# Fitting a minibinder to a helical site on a DUF1311 protein

The site on this target, a DUF1311 domain-containing protein from Luteibacter anthropi, posed a problem of mixed chemistry. Its helices displayed aromatic and aliphatic side chains among acidic and basic ones, so a binder had to cover greasy surface without stranding nearby charges. The structures and binding outcomes described here all came from computation, and none was measured.

Target sequence: MWCKSISAVLLFTTILNSSVALAKQSSADRPAEIGLRLSYQECINASGGVNPAMRDCMSVEFAFQDERLNAVYKKLMGTLVAEEKQLLRNEERSWIRHKDAACSAGDEPGQTDEVTAYDCVVIETARRAQELEHRIGK

Starting 84-residue minibinder: QELLSSFRLFYEDEIEEAVEEDNEEKARDLAEFMAYQGDPSLLLEILEKIAKKVESDDSASEEAKELVKKFKKYYDEYYKELNQ

Co-folded model of the target and the binder:
Amino acid sequence: MWCKSISAVLLFTTILNSSVALAKQSSADRPAEIGLRLSYQECINASGGVNPAMRDCMSVEFAFQDERLNAVYKKLMGTLVAEEKQLLRNEERSWIRHKDAACSAGDEPGQTDEVTAYDCVVIETARRAQELEHRIGK
Amino acid sequence: QELLSSFRLFYEDEIEEAVEEDNEEKARDLAEFMAYQGDPSLLLEILEKIAKKVESDDSASEEAKELVKKFKKYYDEYYKELNQ
């Protein structure tokens, strides 16, 4: 529900910023907008849809996005007073619960389910890192 | 290949905060949260790092040092319960 609302709000704001390429810039799924590297898309494309090769691509990109998330978390925490630090920790715990629920592969996952779940985790991690980056001096 | 559950600095920060406060209730709640994630290797790495830090900190209370040791026990109890 909140994800749909956030997507709708982003679509409205990006319409003003994306009039020339409306279909492209209105997409909430654009990898570059959340900081996914071009090499991720290139790796997935080169995998030919082979599940182990796709998982390898995801592992590499996850390592980057996870390091990005850790770096911005540390930086943001360094700007906060004690009460605000505790609020951020509470937010991150809630985000972890959200990510796990949203990116679940289910009880008896097949290879496609696992790959879909992993891509979801990569995307959610990049999105969270961007959200925290926007809070630093902005 | 397994999904990474990382965000290591968040977990380190949460455990360190509970230890600094000598807050057993917070430590147990966090141990339960981490047991739900099911990544015992990450936990062991984090606890080893925190234990070394606390052992070298002359200002750390004996209660804080003990809580670091108990955290693994709390995690294992919750992990067993969740996997019945």
């Amino acid at each position: 529900m909140w994800c749909k609302s956030i997507s709708a709000v982003l679509l409205f704001t990006t319409i003003l910023n994306s009039s020339v390429a409306l279909a492209k810039q209105s997409s909430a799924d654009r990898p570059a907008e959340i900081g996914l590297r071009l090499s991720y898309q290139e790796c997935i494309n080169a995998s030919g849809g082979v599940n182990p090769a796709m998982r390898d691509c995801m592992s590499v990109e996850f390592a980057f996005q996870d390091e990005r998330l850790n770096a911005v978390y540390k930086k943001l925490m360094g700007t906060l007073v004690a009460e605000e630090k505790q609020l951020l920790r509470n937010e991150e715990r809630s985000w972890i619960r959200h990510k796990d629920a949203a990116c679940s592969a289910g009880d008896e996952p097949g290879q496609t389910d696992e790959v879909t779940a992993y891509d979801c985790v990569v995307i959610e991690t990049a999105r969270r890192a961007q959200e925290l980056e926007h809070r630093i001096g902005k | 290949q397994e999904l990474l559950s990382s965000f290591r600095l968040f977990y380190e920060d949460e455990i360190e905060e509970a230890v600094e406060e000598d807050n057993e209730e917070k430590a147990r709640d966090l141990a339960e949260f981490m047991a739900y994630q099911g990544d015992p290797s990450l936990l062991l790495e984090i606890l080893e790092k925190i234990a070394k830090k606390v052992e070298s900190d002359d200002s750390a209370s004996e209660e804080a040092k003990e809580l670091v040791k108990k955290f693994k026990k709390y995690y294992d109890e919750y992990y067993k319960e969740l996997n019945q």

In each trial, a script changed the best binder so far, called the parent, and the variant was compared with it.

## 1. Phe7Leu

In simulations of the complex, the Phe7Leu variant was predicted to bind far less favorably than the parent. Phe7, in the loop before the binder's first helix, had nestled against the target's Leu69, Tyr73, Glu92 and Trp95 while its backbone hydrogen-bonded to Asp66. Leucine kept only the Leu69 contact. Binder Leu4 also let go of target Phe62, and binder Glu14 lost its salt bridge to target Arg89. Hydrophobicity alone apparently could not replace a flat ring here.

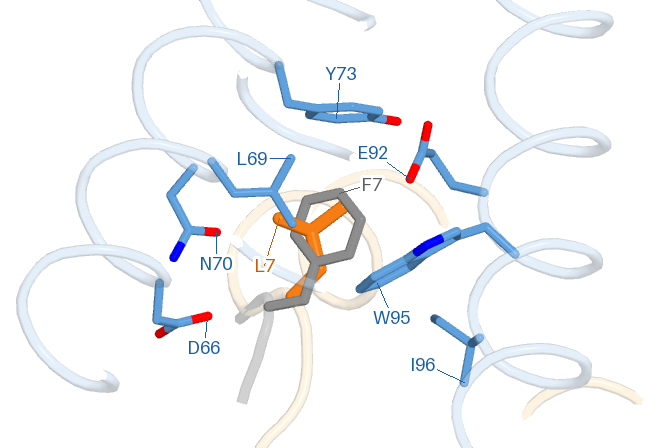
Phe7Leu near target Asp66, Leu69, Tyr73, Glu92 and Trp95, with the old side chain gray, the new one orange and target residues blue. These views use one predicted model apiece and draw its polar contacts as dashes; a bond that most other predictions lack is treated as absent in the text.

## 2. Phe7Gln

According to the model, Phe7Gln likely diminished binding greatly. Glutamine touched the target's Trp95 and Ile96 but gave up Leu69, Tyr73, Glu92 and the backbone bond to Asp66. Binder Asp13 also lost its hydrogen bond to target Tyr73. A flexible amide seemed no better suited than leucine to the ring's space, and Phe7 stayed.

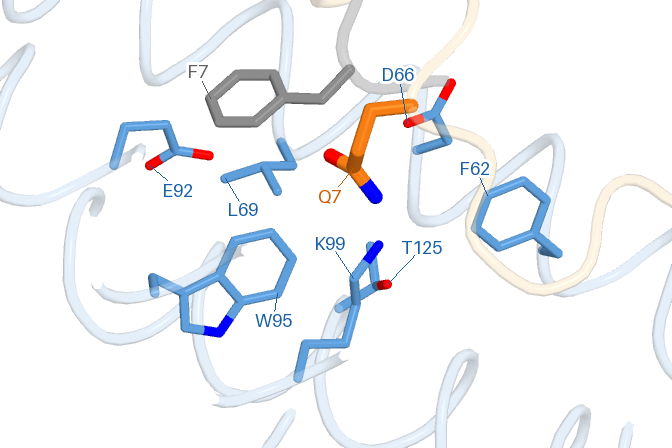
Phe7Gln with target Asp66, Leu69, Glu92 and Trp95.

## 3. Leu9Ala

When the binder took on Leu9Ala, its predicted engagement with the target was enhanced. Alanine, early in the first helix, retained leucine's backbone hydrogen bond to target Asn70 and its contacts with Asn70 and Lys74. Binder Asp13 now rested against target Tyr73, although the bridge from binder Glu14 to target Arg89 disappeared. The smaller side chain may have let the helix settle more comfortably. This variant became the parent.

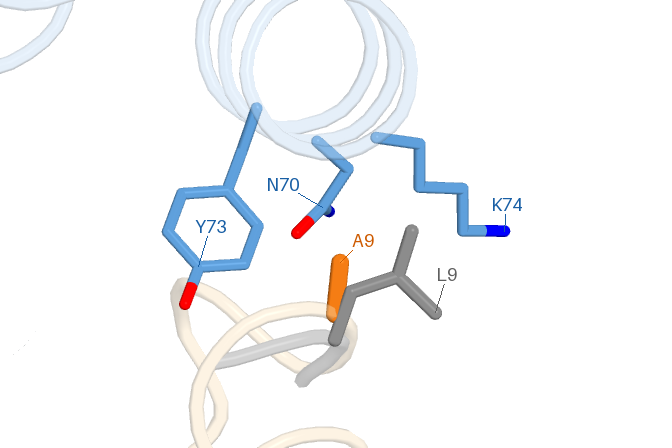
Leu9Ala beside target Asn70, Tyr73 and Lys74.

## 4. Ala9Arg

Ala9Arg was predicted to make the binder bind far worse. The model could not place the variant reliably, leaving no new contacts to interpret. Alanine had sat against the target's Asn70 and Lys74, where a long, positive side chain would plausibly be crowded and repelled by the lysine. Ala9 was retained.

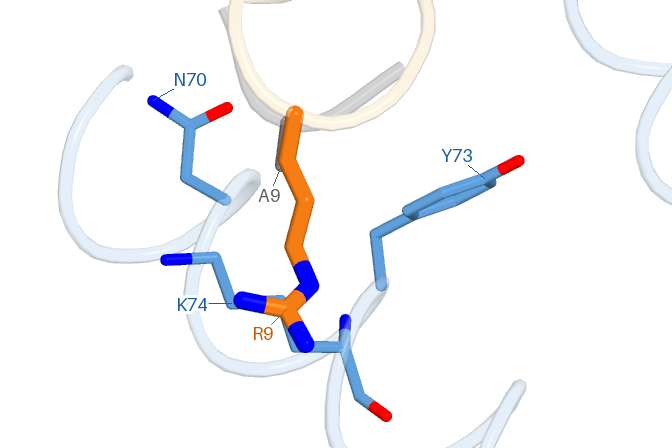
Ala9Arg, laid onto the parent's pose, beside target Asn70, Tyr73 and Lys74.

## 5. Glu2Ile/Phe10Leu/Glu17His

The Glu2Ile/Phe10Leu/Glu17His variant was computed to bind about as favorably as the parent. In the opening loop, Glu2 had grazed target Phe62, whereas isoleucine lay against Tyr118. In the first helix, Leu10 kept the target's Tyr73 and Glu92 but lacked phenylalanine's reach to Arg89, Arg93 and Ile96. His17 still touched target Arg89, without glutamate's salt bridge. Gains and losses may have cancelled, but the changes were not tested separately, and none was kept.

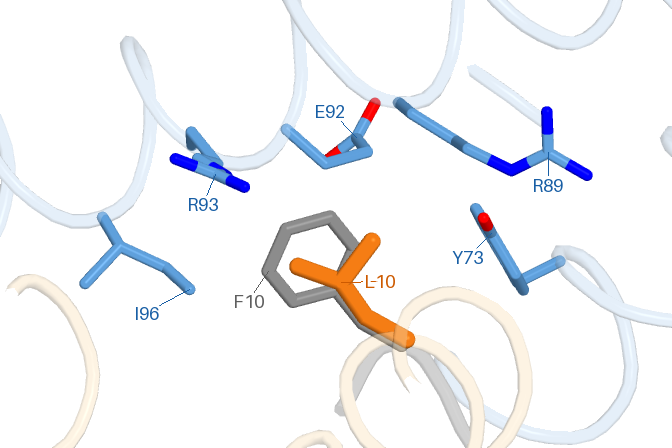
Phe10Leu among target Tyr73, Arg89, Glu92, Arg93 and Ile96.

## 6. Phe10Asp/Asp13Thr/Phe33Leu

The model indicated that Phe10Asp/Asp13Thr/Phe33Leu likely weakened binding severely, and it found no dependable arrangement for the complex. In the parent, Phe10 had stretched from the target's Tyr73 to Ile96, and Asp13 had bonded to Tyr73 and Arg89. Phe33, in the binder's second helix, had covered target Arg93, Ile96 and Arg97. Removing both rings and moving a negative charge next to target Glu92 could have undone this region, though no single change could be blamed. The parent stood.

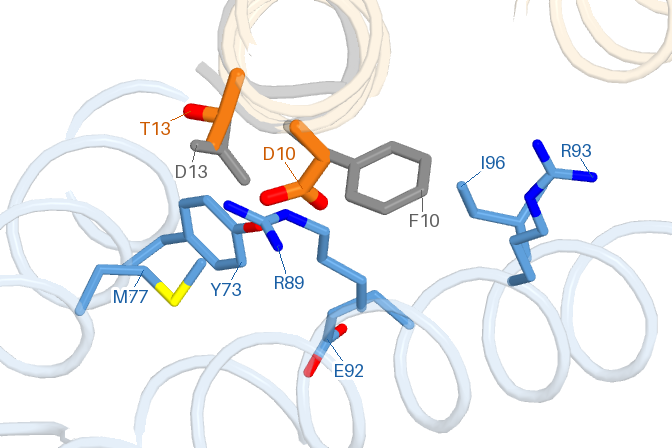
Phe10Asp and Asp13Thr, laid onto the parent's pose, near target Tyr73, Arg89, Glu92, Arg93 and Ile96.

## 7. Ser41Glu

With Ser41Glu, the binder's engagement was expected to stay about the same. Neither side chain at this position in the third helix made lasting contact with the target, so the added charge presumably had no partner there. The change was not kept.

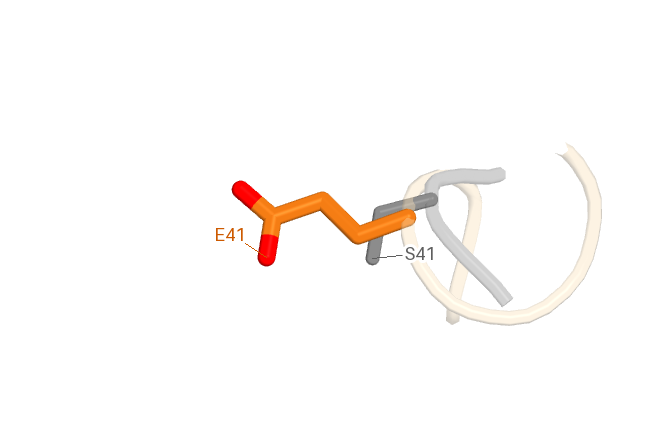
Ser41Glu, with no target residue near enough to draw.

## 8. Leu3Ile

Leu3Ile made little difference to predicted binding. Leu3, in the opening loop, had leaned on the target's Phe62, Tyr118 and Val121, while isoleucine found no consistent partner. That these contacts could vanish so cheaply suggested that they contributed little. Leu3 remained.

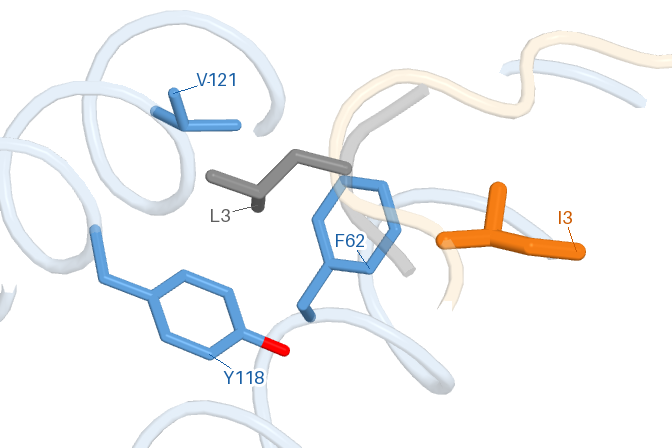
Leu3Ile near target Phe62, Tyr118 and Val121.

## 9. Leu3Lys

In simulations, the Leu3Lys variant was expected to bind roughly as favorably as the parent. Lysine likewise left the target's Phe62, Tyr118 and Val121. Tolerance of both a greasy and a charged replacement implied a loosely held position that could turn toward water. The parent was unchanged.

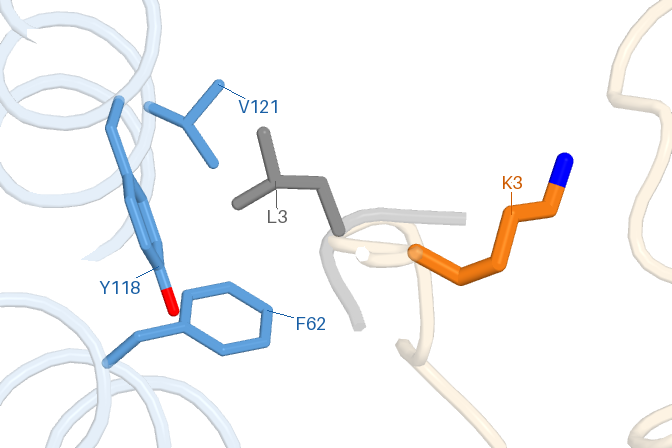
Leu3Lys near target Phe62, Tyr118 and Val121.

## 10. Gln37Tyr

By the model's account, Gln37Tyr likely enhanced binding. In the parent, this glutamine in the second helix had only brushed the target's Ile96 and Asp100. Tyrosine lay against both and against Arg97. Its broad ring probably extended the surface already covered by binder Phe33, one helical turn away, since aromatic faces suit both isoleucine and the long side chain of arginine. The variant became the parent.

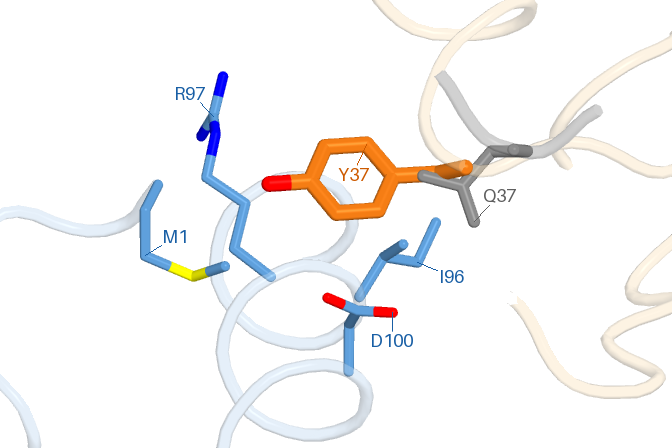
Gln37Tyr beside target Ile96, Arg97 and Asp100.

## 11. Leu3Met/Phe7Arg/Phe33Ser

Once the binder carried Leu3Met/Phe7Arg/Phe33Ser, its predicted engagement was greatly impaired. No trustworthy docked structure emerged. Leu3 had been only skimming target Tyr118, but Phe7 had occupied the pocket around target Leu69, Tyr73 and Trp95, and Phe33 had covered Arg93, Ile96 and Arg97. Given the earlier tolerance at position 3, losing one or both rings was the likelier cause. All three changes were discarded.

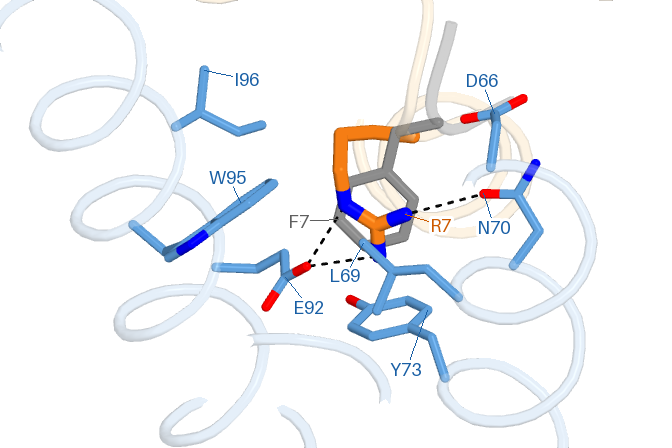
Phe7Arg among target Asp66, Leu69, Tyr73, Glu92 and Trp95.

## 12. Phe7His

Phe7His was predicted to leave binding essentially unchanged. Histidine preserved the backbone bond to target Asp66 and the contacts with Leu69, Tyr73 and Trp95. It no longer nestled against the target's Glu92 and Ile96, but formed hydrogen bonds to Glu92 and Asn70. Set beside leucine and glutamine, this result suggested that the pocket favored a flat aromatic ring, even a polar one. With no clear gain, Phe7 stayed.

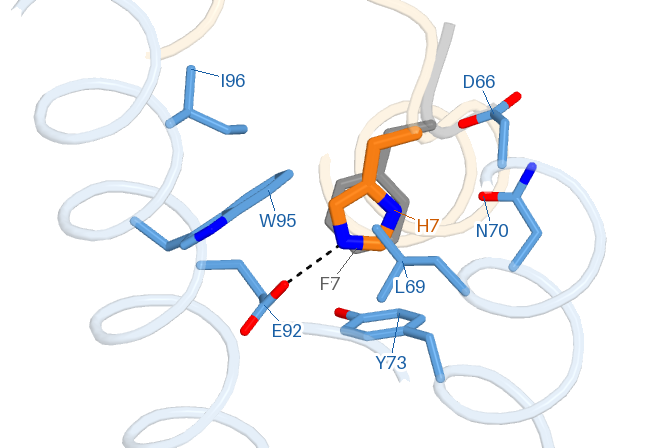
Phe7His with target Asp66, Leu69, Asn70, Tyr73, Glu92 and Trp95.

## 13. Ser6Pro/Ser61Thr/Asp76Glu

In the simulated complex, the Ser6Pro/Ser61Thr/Asp76Glu variant was predicted to bind more favorably than the parent. Pro6, in the opening loop, kept serine's contact with target Phe62 but lost its hydrogen bond to Asp66. Binder positions 61, in a later loop, and 76, in the fourth helix, had no regular target partner before or after. Elsewhere, binder Lys26 gained a hydrogen bond to target Gln86. Proline may have stiffened the loop leading into Phe7, but its effect was not isolated. All three changes passed into the new parent.

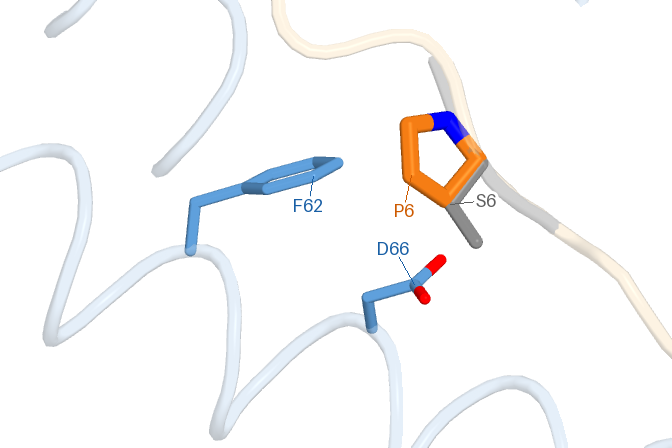
Ser6Pro beside target Phe62 and Asp66.

## 14. Leu4Ile/Pro6Phe/Asp29Met

From what the model showed, Leu4Ile/Pro6Phe/Asp29Met likely diminished binding. Leu4 had rested on the target's Phe62 and Tyr118, whereas isoleucine merely grazed Phe62. Phe6 kept proline's contact with target Phe62 and added Trp95 and Lys99. In the second helix, Met29 gave up aspartate's salt bridge to target Arg93 and gained nothing. The new ring's contacts apparently did not offset the losses, though the cost could not be assigned to one change. The parent was kept.

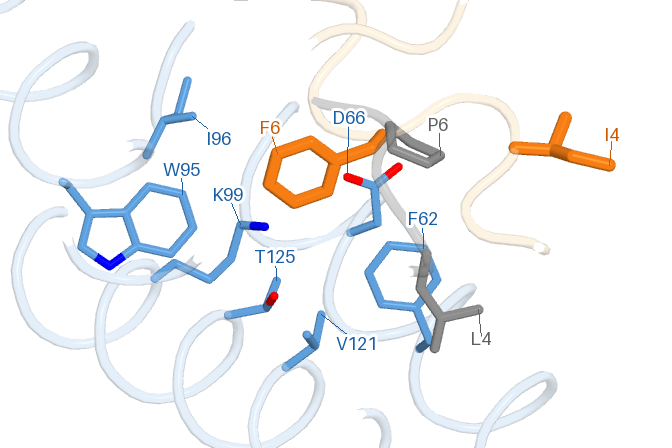
Pro6Phe and Leu4Ile near target Phe62, Trp95, Lys99 and Val121.

## 15. Lys65Ile

When the binder took on Lys65Ile, its modelled engagement was preserved. This position in the fourth helix stayed clear of the target with either side chain, which probably explained the indifference. The change was not adopted.

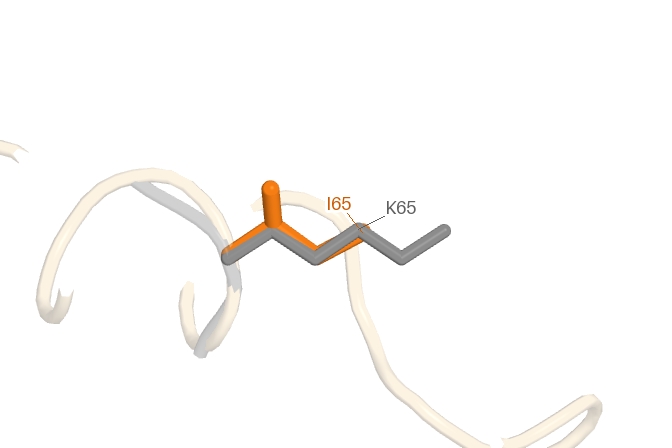
Lys65Ile, with no target residue within drawing range.

## 16. Asp57Ser

Asp57Ser was computed to make the binder bind about as well as before. Neither residue in this binder loop engaged the target persistently, so removing the charge broke no evident interaction. Asp57 remained.

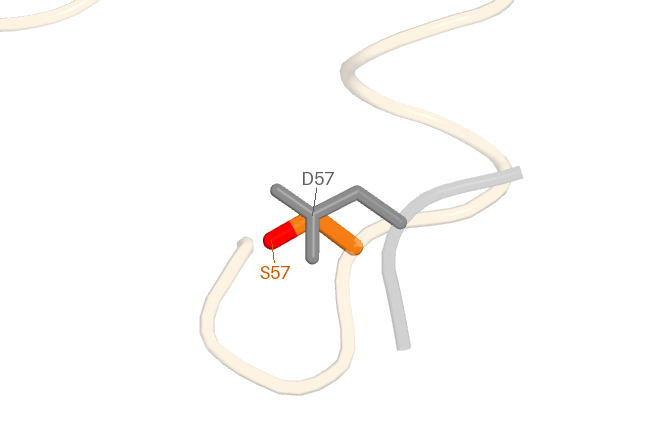
Asp57Ser, with no target residue close enough to show.

## 17. Leu4Tyr/Asp13Trp/Tyr37Asp

In simulations, the Leu4Tyr/Asp13Trp/Tyr37Asp variant was predicted to bind far less favorably than the parent. Tyr4 kept target Tyr118 but traded Phe62 for Val121. Trp13 touched target Lys74, abandoning aspartate's hydrogen bond to Tyr73 and salt bridge to Arg89. Asp37 lost the ring's contacts with target Ile96, Arg97 and Asp100, and placed a negative charge near Asp100. Binder Glu14 also switched its salt bridge from target Arg93 to Arg89, and binder Lys26 lost target Gln86. Repulsion and lost pairings plausibly combined, and the variant was set aside.

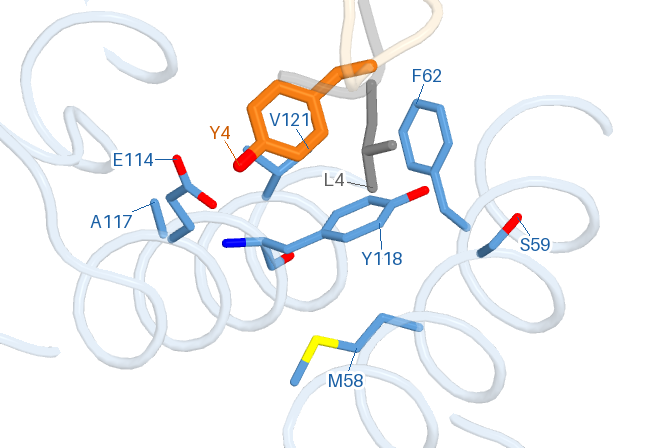
Leu4Tyr near target Phe62, Tyr118 and Val121.

## The final design

The best design was the parent from trial 13, carrying Ser6Pro/Leu9Ala/Gln37Tyr/Ser61Thr/Asp76Glu. It was predicted to bind far better than the starting design, and its interface was modelled with confidence.

Final sequence: QELLSPFRAFYEDEIEEAVEEDNEEKARDLAEFMAYYGDPSLLLEILEKIAKKVESDDSATEEAKELVKKFKKYYEEYYKELNQ

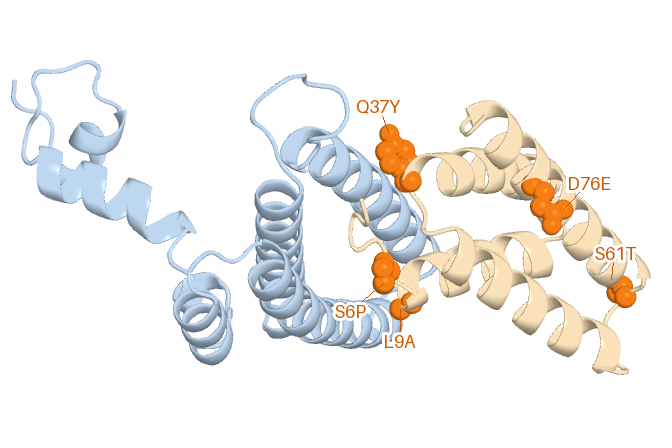
The whole final complex, with the target pale blue, the binder pale orange and side chains that differ from the start as orange spheres.

## What this target wanted from a binder

The predictions favored a flat aromatic ring at binder position 7, phenylalanine or histidine, in the pocket lined by the target's Leu69, Tyr73 and Trp95. They favored a small residue at position 9, against target Asn70 and Lys74, and tyrosine over glutamine at 37, across target Ile96, Arg97 and Asp100. Backbone hydrogen bonds ran from binder Phe7 to target Asp66, and from binder Arg8 and Ala9 to target Asn70.

Other preferences were less certain because these positions changed only in groups. Binder Phe10 and Phe33 covered the region around target Arg93 and Ile96, although leucine at 10 was tolerated in one combination. Binder Leu4 and Pro6 supplied nonpolar contact with target Phe62. Acidic binder residues complemented the target's arginines, with Asp13 and Glu17 pairing with Arg89, and Glu14 and Asp29 with Arg93.

The predictions argued against leucine or glutamine at binder position 7 and arginine at 9. More tentatively, they disfavored acids beside target Glu92 or Asp100, and removing several interface rings or salt bridges together. The substitutions tried alone at binder positions 3, 41, 57 and 65 made little predicted difference.